# Mutating a nanobody against acylphosphatase

Target, acylphosphatase from Hyphomicrobiales: MSVDLFAFHVRITGKVQGVSYRAWTRDEAVQLGLTGWVRNEGDGSVSALIVGTSKSTSAMLERLWDGPSGSKVRAVDPQAIILDRALDGFVIADTV

Starting nanobody, numbered sequentially along its chain: EVQLVESGGGLVQPGGSLRLSCAASGVDSSRTSPGWFRQAPGKGREFVATHSLFDGEVRTNYADSVKGRFTISRDNAGNSVYLQMNSLRAEDTAVYYCLFVRTRRGAAGSSGYYWGQGTQVTVSS

This is the structural model for those sequences.
């Protein structure tokens, strides 16, 4: 039995910067066994790449609506993408 | 229970057209970002098209191999999504799957996205 890896690029908008949303996101992703990254964007949104099993990515997409205390998530906009290999770990990436 | 059922596949000659449908039940398609993926025998699942939100705007995106030939569309009144496939080629032969990804928070225990069961498209002379 093979396990397919699924990948989503996700944009999260709302009050999501300056409220520990990236650290919270990393911790949730690690708990679910996901790889990828999360970063702040210059426009005030948060972007993430989540990679993992169907169960883990599905669960993560729902959790992203929660966020830590002090956040207010307005939208979670996922886009399914193709990755040809697994990534290492889940990291907080620098704002570009 | 959420179910997605694809239909409209079949056998077609190169250069022909097919229109795939994906009918949803148990989920409101207007609260999702739908897409189509495909899987050729012995290969992994490949992105085809999405009708998704990005930066709060609706966007359609296509794999380079199908751009200009395939068109994704949706009919929220009919709770359905479509893929119009024109100028079909042998390399388009695959099982086609629809995907609905939630754009609104689901109930406790809900999936973040749902796959259909697939419909076969065969392009052969």
């Amino acid at each position: 039995m093979s396990v397919d890896l699924f990948a989503f690029h996700v944009r999260i908008t709302g009050k999501v910067q300056g409220v520990s949303y990236r650290a919270w996101t990393r911790d949730e992703a690690v708990q679910l066994g996901l790889t990828g990254w999360v970063r702040n964007e210059g426009d005030g949104s948060v972007s993430a790449l989540i990679v993992g099993t169907s169960k883990s990515t599905s669960a993560m997409l729902e959790r992203l609506w929660d966020g830590p205390s002090g956040s207010k998530v307005r939208a979670v906009d996922p886009q399914a993408i193709i990755l040809d290999r697994a990534l290492d770990g889940f990291v907080i990436a620098d704002t570009v | 229970e959420v179910q997605l059922v694809e239909s409209g596949g079949g056998l077609v000659q190169p250069g022909g057209s097919l229109r795939l449908s994906c009918a949803a039940s148990g989920v409101d398609s207007s609260r999702t970002s739908p897409g189509w993926f495909r899987q050729a025998p012995g290969k992994g699942r490949e992105f085809v098209a999405t009708h998704s939100l990005f930066d709060g705007e609706v966007r359609t995106n296509y794999a380079d191999s199908v751009k200009g030939r395939f068109t994704i569309s949706r009919d929220n009144a009919g709770n359905s999504v479509y893929l119009q496939m024109n100028s079909l080629r042998a390399e388009d032969t695959a099982v086609y799957y629809c995907l609905f990804v939630r754009t609104r928070r689901g109930a406790a225990g809900s999936s973040g996205y749902y796959w259909g069961q697939g419909t076969q498209v065969t392009v052969s002379s």

All structures and effects on binding described here are computed estimates, and none has been tested by experiment.

## Arg105Val and Tyr113Pro

What happens when the nanobody's CDR3 loop takes Arg105Val and Tyr113Pro?

Result: The variant comes out far behind the starting design in the prediction. Arg105 originally rests against target Trp65 and forms a salt bridge with Asp66. Tyr113 contacts target Phe8, Ser54, Thr57, Ser58 and Leu61, hydrogen bonding to Ser54 and Thr57. The variant cannot be placed reliably on the target, so disruption of these patches is an inference.

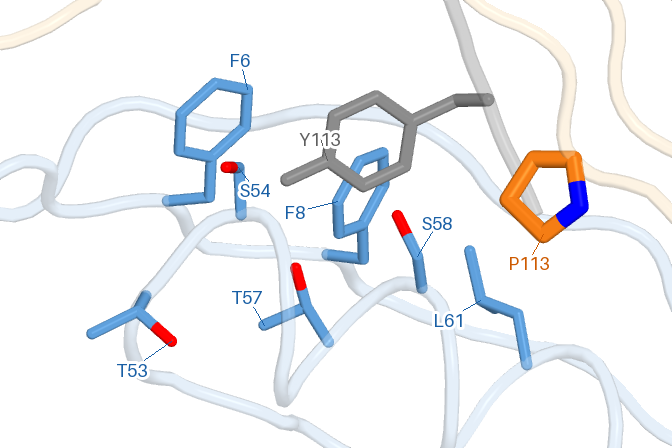
Tyr113Pro is shown near target Phe8, Ser54 and Thr57, with the old side chain gray, the new one orange and target residues blue. These views use one predicted model apiece and draw its polar contacts as dashes; the text counts only contacts that most of the models share.

## Leu99Asn and Arg104Ala

How does CDR3 respond to Leu99Asn with Arg104Ala?

Result: The pair is computed to be unfavorable. Leu99 only grazes target Ala80, as Arg104 does Glu62 and Trp65. These faint contacts do not explain the loss, and the variant's binding position is uncertain.

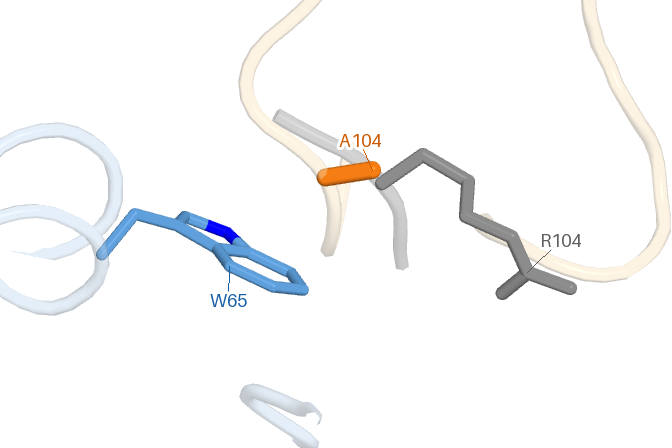
Arg104Ala is shown beside target Trp65.

## Arg104Val and Arg105Gly

What follows from replacing adjacent CDR3 arginines through Arg104Val and Arg105Gly?

Result: The prediction puts this variant far behind, with no dependable model of the complex. Glycine has no side chain to cover target Trp65 or pair with Asp66. Losing Arg105 plausibly matters more than losing the lightly engaged Arg104, though their effects are not separated.

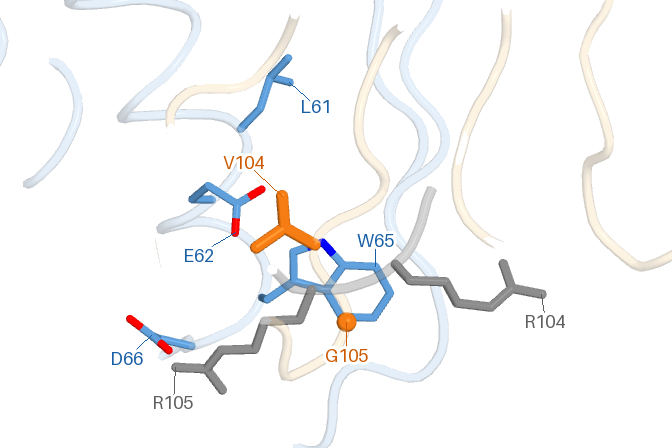
Arg105Gly and Arg104Val are overlaid on the earlier design's pose near target Glu62, Trp65 and Asp66.

## Val101Ile and Gly106Ser

How do two small enlargements in CDR3, Val101Ile and Gly106Ser, fare?

Result: Together they are computed to be unfavorable. Val101 sits against target Phe8 and Pro78, while the Gly106 backbone hydrogen bonds to target Glu62. Either enlargement could cause crowding, but the new contacts are too uncertain to tell.

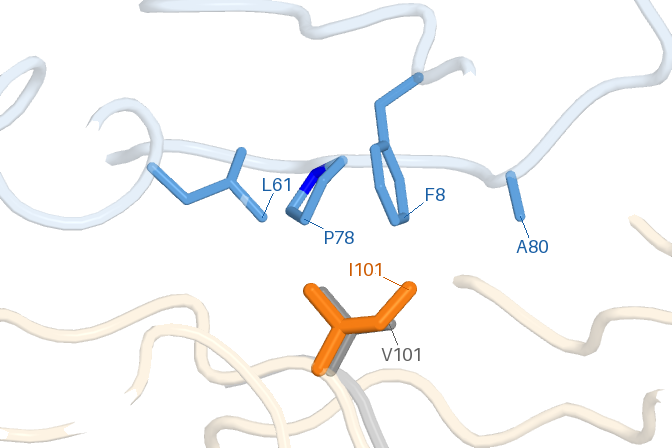
Val101Ile is shown among target Phe8, Leu61, Pro78 and Ala80.

## Val101Ile and Gly112Pro

What if the nanobody pairs Val101Ile with Gly112Pro?

Result: This variant comes out about level in the prediction and is not kept. Ile101 retains contact with target Phe8 but loses Pro78. Pro112, which has no backbone NH, trades glycine's hydrogen bond to target Ser58 for packing against Ser58 and Leu61.

Elsewhere, nanobody Phe47 gains contact with target Ala80. Nanobody Tyr113 reaches target Phe6 but loses its hydrogen bonds to Ser54 and its packing against Thr57. The gains and losses appear to cancel.

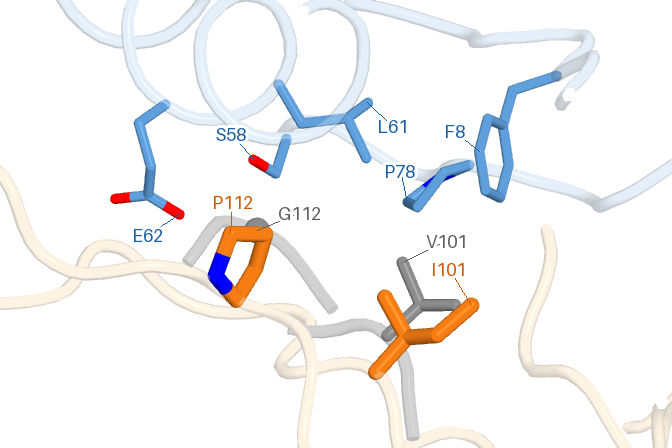
Gly112Pro and Val101Ile are shown with target Phe8, Ser58, Leu61 and Pro78.

## Val101Ile and Tyr113Ala

Where does combining Val101Ile with Tyr113Ala leave the nanobody?

Result: It comes out behind in the prediction, without a trustworthy binding position. Alanine is probably too small to replace tyrosine's packing between target Phe8 and the helix bearing Ser54 and Ser58, although Val101Ile may contribute.

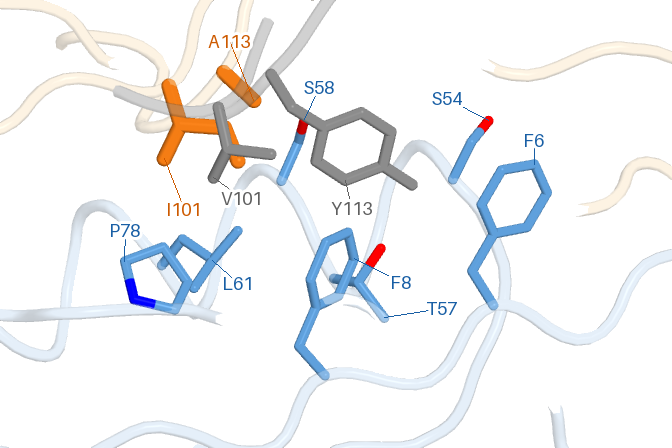
Tyr113Ala and Val101Ile appear near target Phe8, Ser54, Ser58 and Pro78.

## Leu53Phe and Asp55Glu

What do Leu53Phe and Asp55Glu do in the nanobody's CDR2 loop?

Result: Their computed effect is about neutral. Neither leucine nor phenylalanine at 53 touches the target consistently, and Glu55 loses only a marginal contact with target Arg11. With so little at stake, the unchanged outcome is understandable. The starting design remains the best design so far.

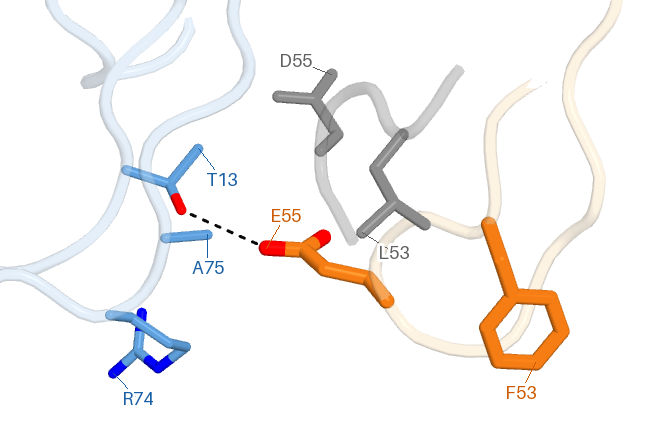
Asp55Glu and Leu53Phe are shown near target Thr13, Arg74 and Ala75, with the old binder overlaid on the new pose.

## Thr103Ser and Arg105Ala

What comes of shortening CDR3 side chains with Thr103Ser and Arg105Ala?

Result: The change is computed to be strongly unfavorable, and the complex is poorly defined. Thr103 merely brushes target Trp65 and Val76, whereas Arg105 supplies a long chain against Trp65 and a positive charge for Asp66. Another large loss accompanies removal of this arginine, suggesting an anchoring role without isolating it.

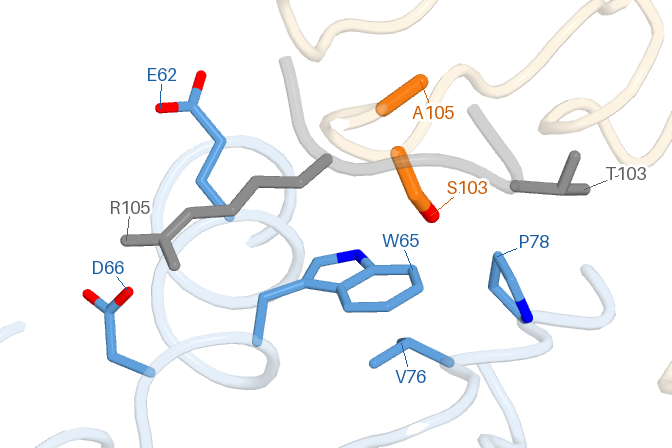
Arg105Ala and Thr103Ser are shown with target Trp65, Asp66 and Val76.

## Gly106Ser

How does the CDR3 mutation Gly106Ser behave alone?

Result: It falls far behind in the prediction, a larger loss than it shows alongside Val101Ile. No reliable new contacts emerge. Glycine may permit a backbone shape or close approach that supports the hydrogen bond to target Glu62, and that even serine hinders.

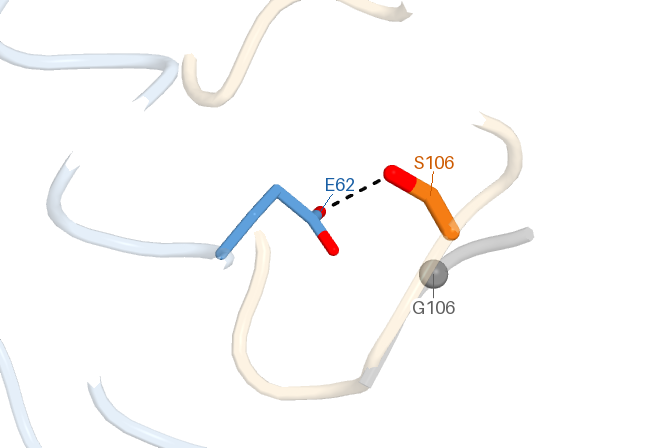
Gly106Ser is shown beside target Glu62.

## Phe54Leu and Gly112Arg

What is the effect of Phe54Leu in CDR2 with Gly112Arg in CDR3?

Result: The computed effect is unfavorable. Nanobody Phe54 lightly touches target Arg11, and the Gly112 backbone bonds to target Ser58. A long arginine may fit poorly so near the helix, but the variant's placement is uncertain and either mutation could be responsible.

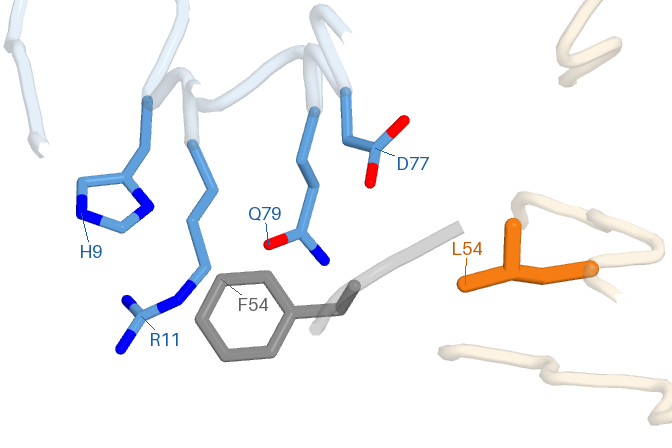
Phe54Leu is overlaid on the earlier design's pose near target His9, Arg11, Asp77 and Gln79.

## Arg102Leu and Ser110His

How do Arg102Leu and Ser110His in CDR3 change the picture?

Result: The variant comes out behind in the prediction, with its binding geometry unresolved. Arg102 forms a salt bridge with target Glu62, which Ser110 only skims. Uncharged leucine cannot keep that bridge, a likely cost, though histidine's share is unknown.

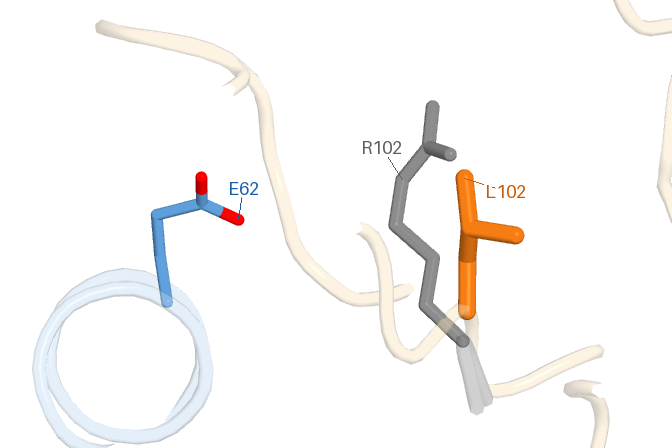
Arg102Leu is shown next to target Glu62.

## Phe54Tyr and Gly112Asn

What if the nanobody gains polar groups through Phe54Tyr and Gly112Asn?

Result: This pair is computed to be unfavorable. Tyrosine adds a hydroxyl to a ring that scarcely reaches target Arg11, and asparagine adds an amide where the backbone meets target Ser58. Without a dependable complex, the cause stays unclear.

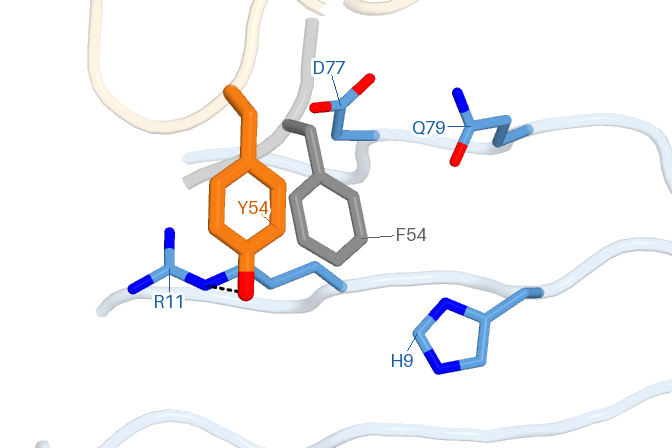
Phe54Tyr appears with target His9, Arg11, Asp77 and Gln79.

## Arg105His and Gly112Arg

What happens when CDR3 loses one arginine and gains another through Arg105His and Gly112Arg?

Result: The prediction leaves the variant far behind and cannot settle its position. Histidine is shorter than arginine and mostly neutral, so it is probably a poor partner for target Asp66. Arg112 may also disturb the backbone bond to target Ser58.

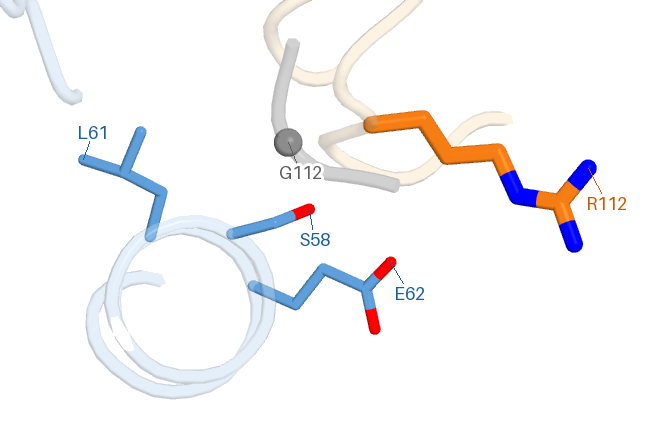
Gly112Arg is shown near target Ser58, Leu61 and Glu62.

## Gly106Gln and Gly112Asp

How does CDR3 fare with side chains added by Gly106Gln and Gly112Asp?

Result: The combination is computed to be strongly unfavorable. Both glycines bond to the target helix through their backbones, Gly106 to Glu62 and Gly112 to Ser58. Added bulk, or negative charge near Glu62, could upset this approach, though no reliable structure confirms it.

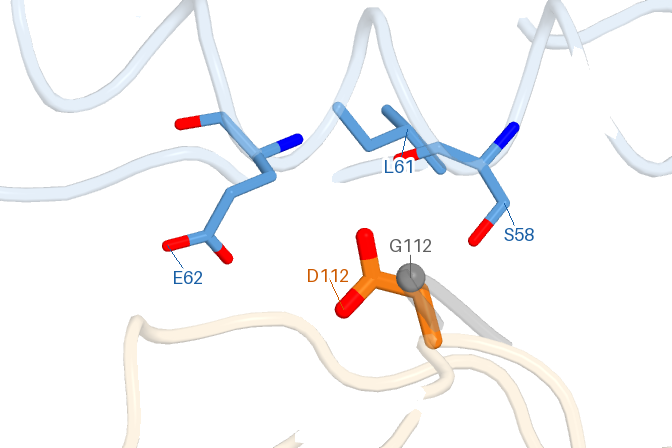
Gly112Asp appears beside target Ser58, Leu61 and Glu62.

## Gly106Glu

What does Gly106Glu do on its own in CDR3?

Result: It comes out behind in the prediction, with uncertain contacts. Repulsion from target Glu62 is possible, but neutral serine fares worse here, so the loss of glycine itself is the likelier shared cause. The starting design is still the best design so far.

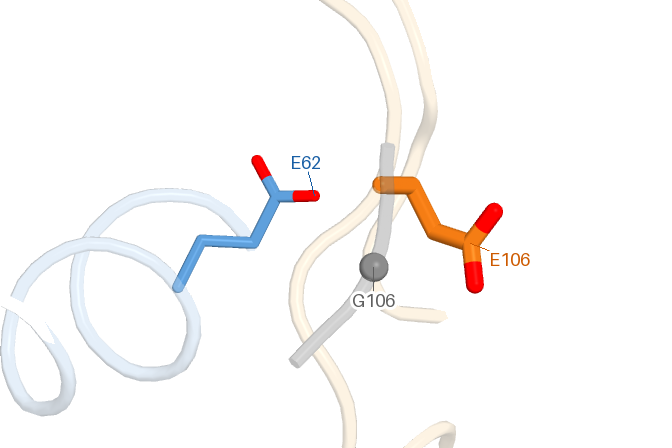
Gly106Glu is shown with target Glu62.

## Arg104Trp and Tyr113Leu

Where do the CDR3 mutations Arg104Trp and Tyr113Leu lead?

Result: The variant comes out far ahead in the prediction and becomes the best design so far. Trp104, like the arginine before it, only brushes target Glu62 and Trp65. Leu113 keeps the packing against target Phe8, Ser54 and Ser58, while giving up tyrosine's hydrogen bonds and its contacts with Thr57 and Leu61.

Elsewhere, nanobody Phe47 gains contact with target Ile81, and nanobody Ser52 and Ser111 gain hydrogen bonds to target Gln79 and Ser58, respectively. A more compact hydrophobic residue at 113 may let the whole nanobody settle better, but neither mutation can be credited alone.

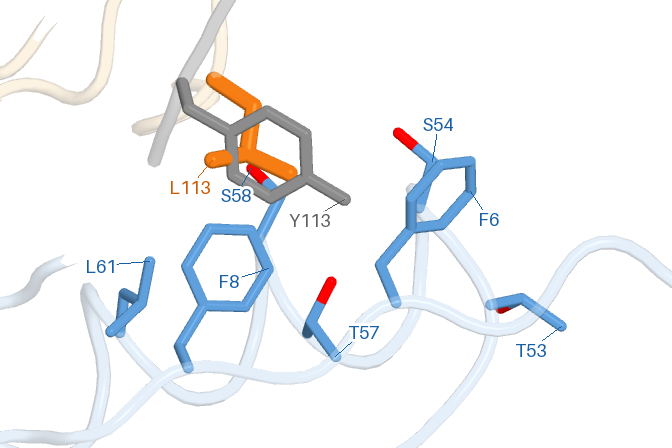
Tyr113Leu is shown among target Phe8, Ser54, Thr57, Ser58 and Leu61.

## Ser52Gly

With Trp104 and Leu113 carried forward, what does Ser52Gly do in CDR2?

Result: It is computed to be favorable and joins the best design so far. Position 52 gives up its hydrogen bond to target Gln79 and now hardly touches it. In exchange, nanobody Thr50 shifts its packing from target Ala80 to Gln79, and nanobody Arg59 gains a backbone hydrogen bond to that glutamine. Removing the side chain seems to make room for these neighbors to engage.

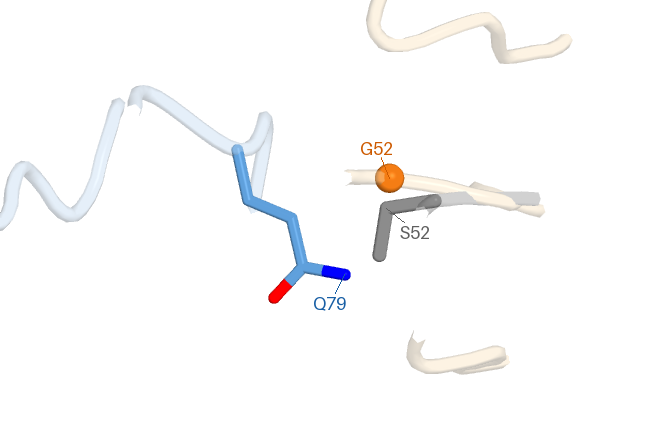
Ser52Gly is shown beside target Gln79.

## Ser111Asp and Gly112Ser

How does that design respond to Ser111Asp and Gly112Ser in CDR3?

Result: The variant comes out ahead in the prediction, and both mutations are kept. Asp111 loses serine's hydrogen bond to target Ser58. Ser112 preserves its own backbone bond to Ser58, adds a hydrogen bond to that residue's backbone, and nestles against target Ser58 and Leu61. Nanobody Leu113 also gains a backbone bond to Ser58. A small polar side chain appears to suit this close approach to the helix, although Asp111 may share the credit.

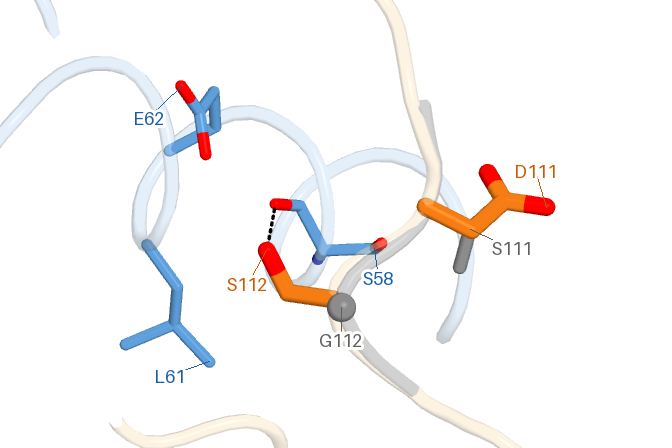
Gly112Ser and Ser111Asp are shown with target Ser58, Leu61 and Glu62.

## Ser52Gly, Arg104Trp, Ser111Asp, Gly112Ser and Tyr113Leu together

The best design overall carries these five mutations. It comes out far ahead of the starting nanobody in the prediction, with a confidently modeled interface.

Final sequence: EVQLVESGGGLVQPGGSLRLSCAASGVDSSRTSPGWFRQAPGKGREFVATHGLFDGEVRTNYADSVKGRFTISRDNAGNSVYLQMNSLRAEDTAVYYCLFVRTWRGAAGSDSLYWGQGTQVTVSS

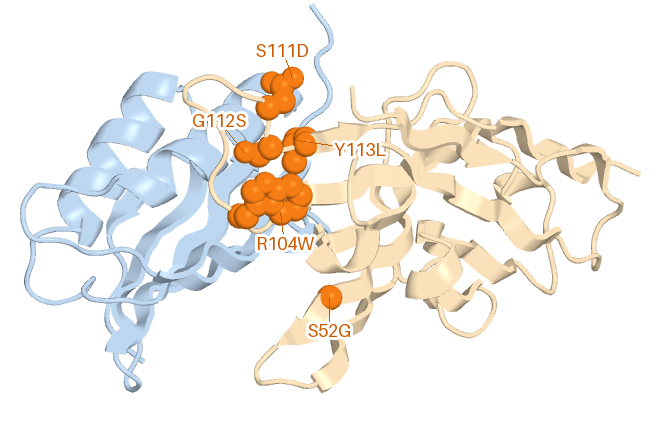
The whole final complex shows the target in pale blue and the nanobody in pale orange, with side chains that differ from the start as orange spheres.

## What does this target want from a binder?

The predictions favor a CDR3 that meets the target's acidic helix with positive charge and a closely fitting backbone. Nanobody Arg102 pairs with target Glu62, Arg105 lies against target Trp65 and pairs with Asp66, and Gly106 offers its backbone to Glu62. Near target Ser58, they favor a small hydrogen-bonding serine at 112 and a medium-sized hydrophobic leucine at 113, each tested only with a partner mutation.

The target's strands are met largely by hydrophobic side chains. Nanobody Leu99 and Val101 cover target Phe8, framework Phe37 and Trp115 cover target Phe6, and framework Phe47 lies against target Ala80, Ile81 and Ile82. In CDR2, glycine is favored at 52, with Thr50 and Arg59 engaging target Gln79, while Phe54 and Asp55 meet target Arg11.

The predictions argue most directly against replacing nanobody Gly106. Paired mutations also suggest avoiding the loss of Arg105 or Arg102, proline or alanine at 113, and arginine, asparagine or aspartate at 112. They do not favor preserving every hydrogen bond, since each step ahead gives up at least one while contacts form elsewhere.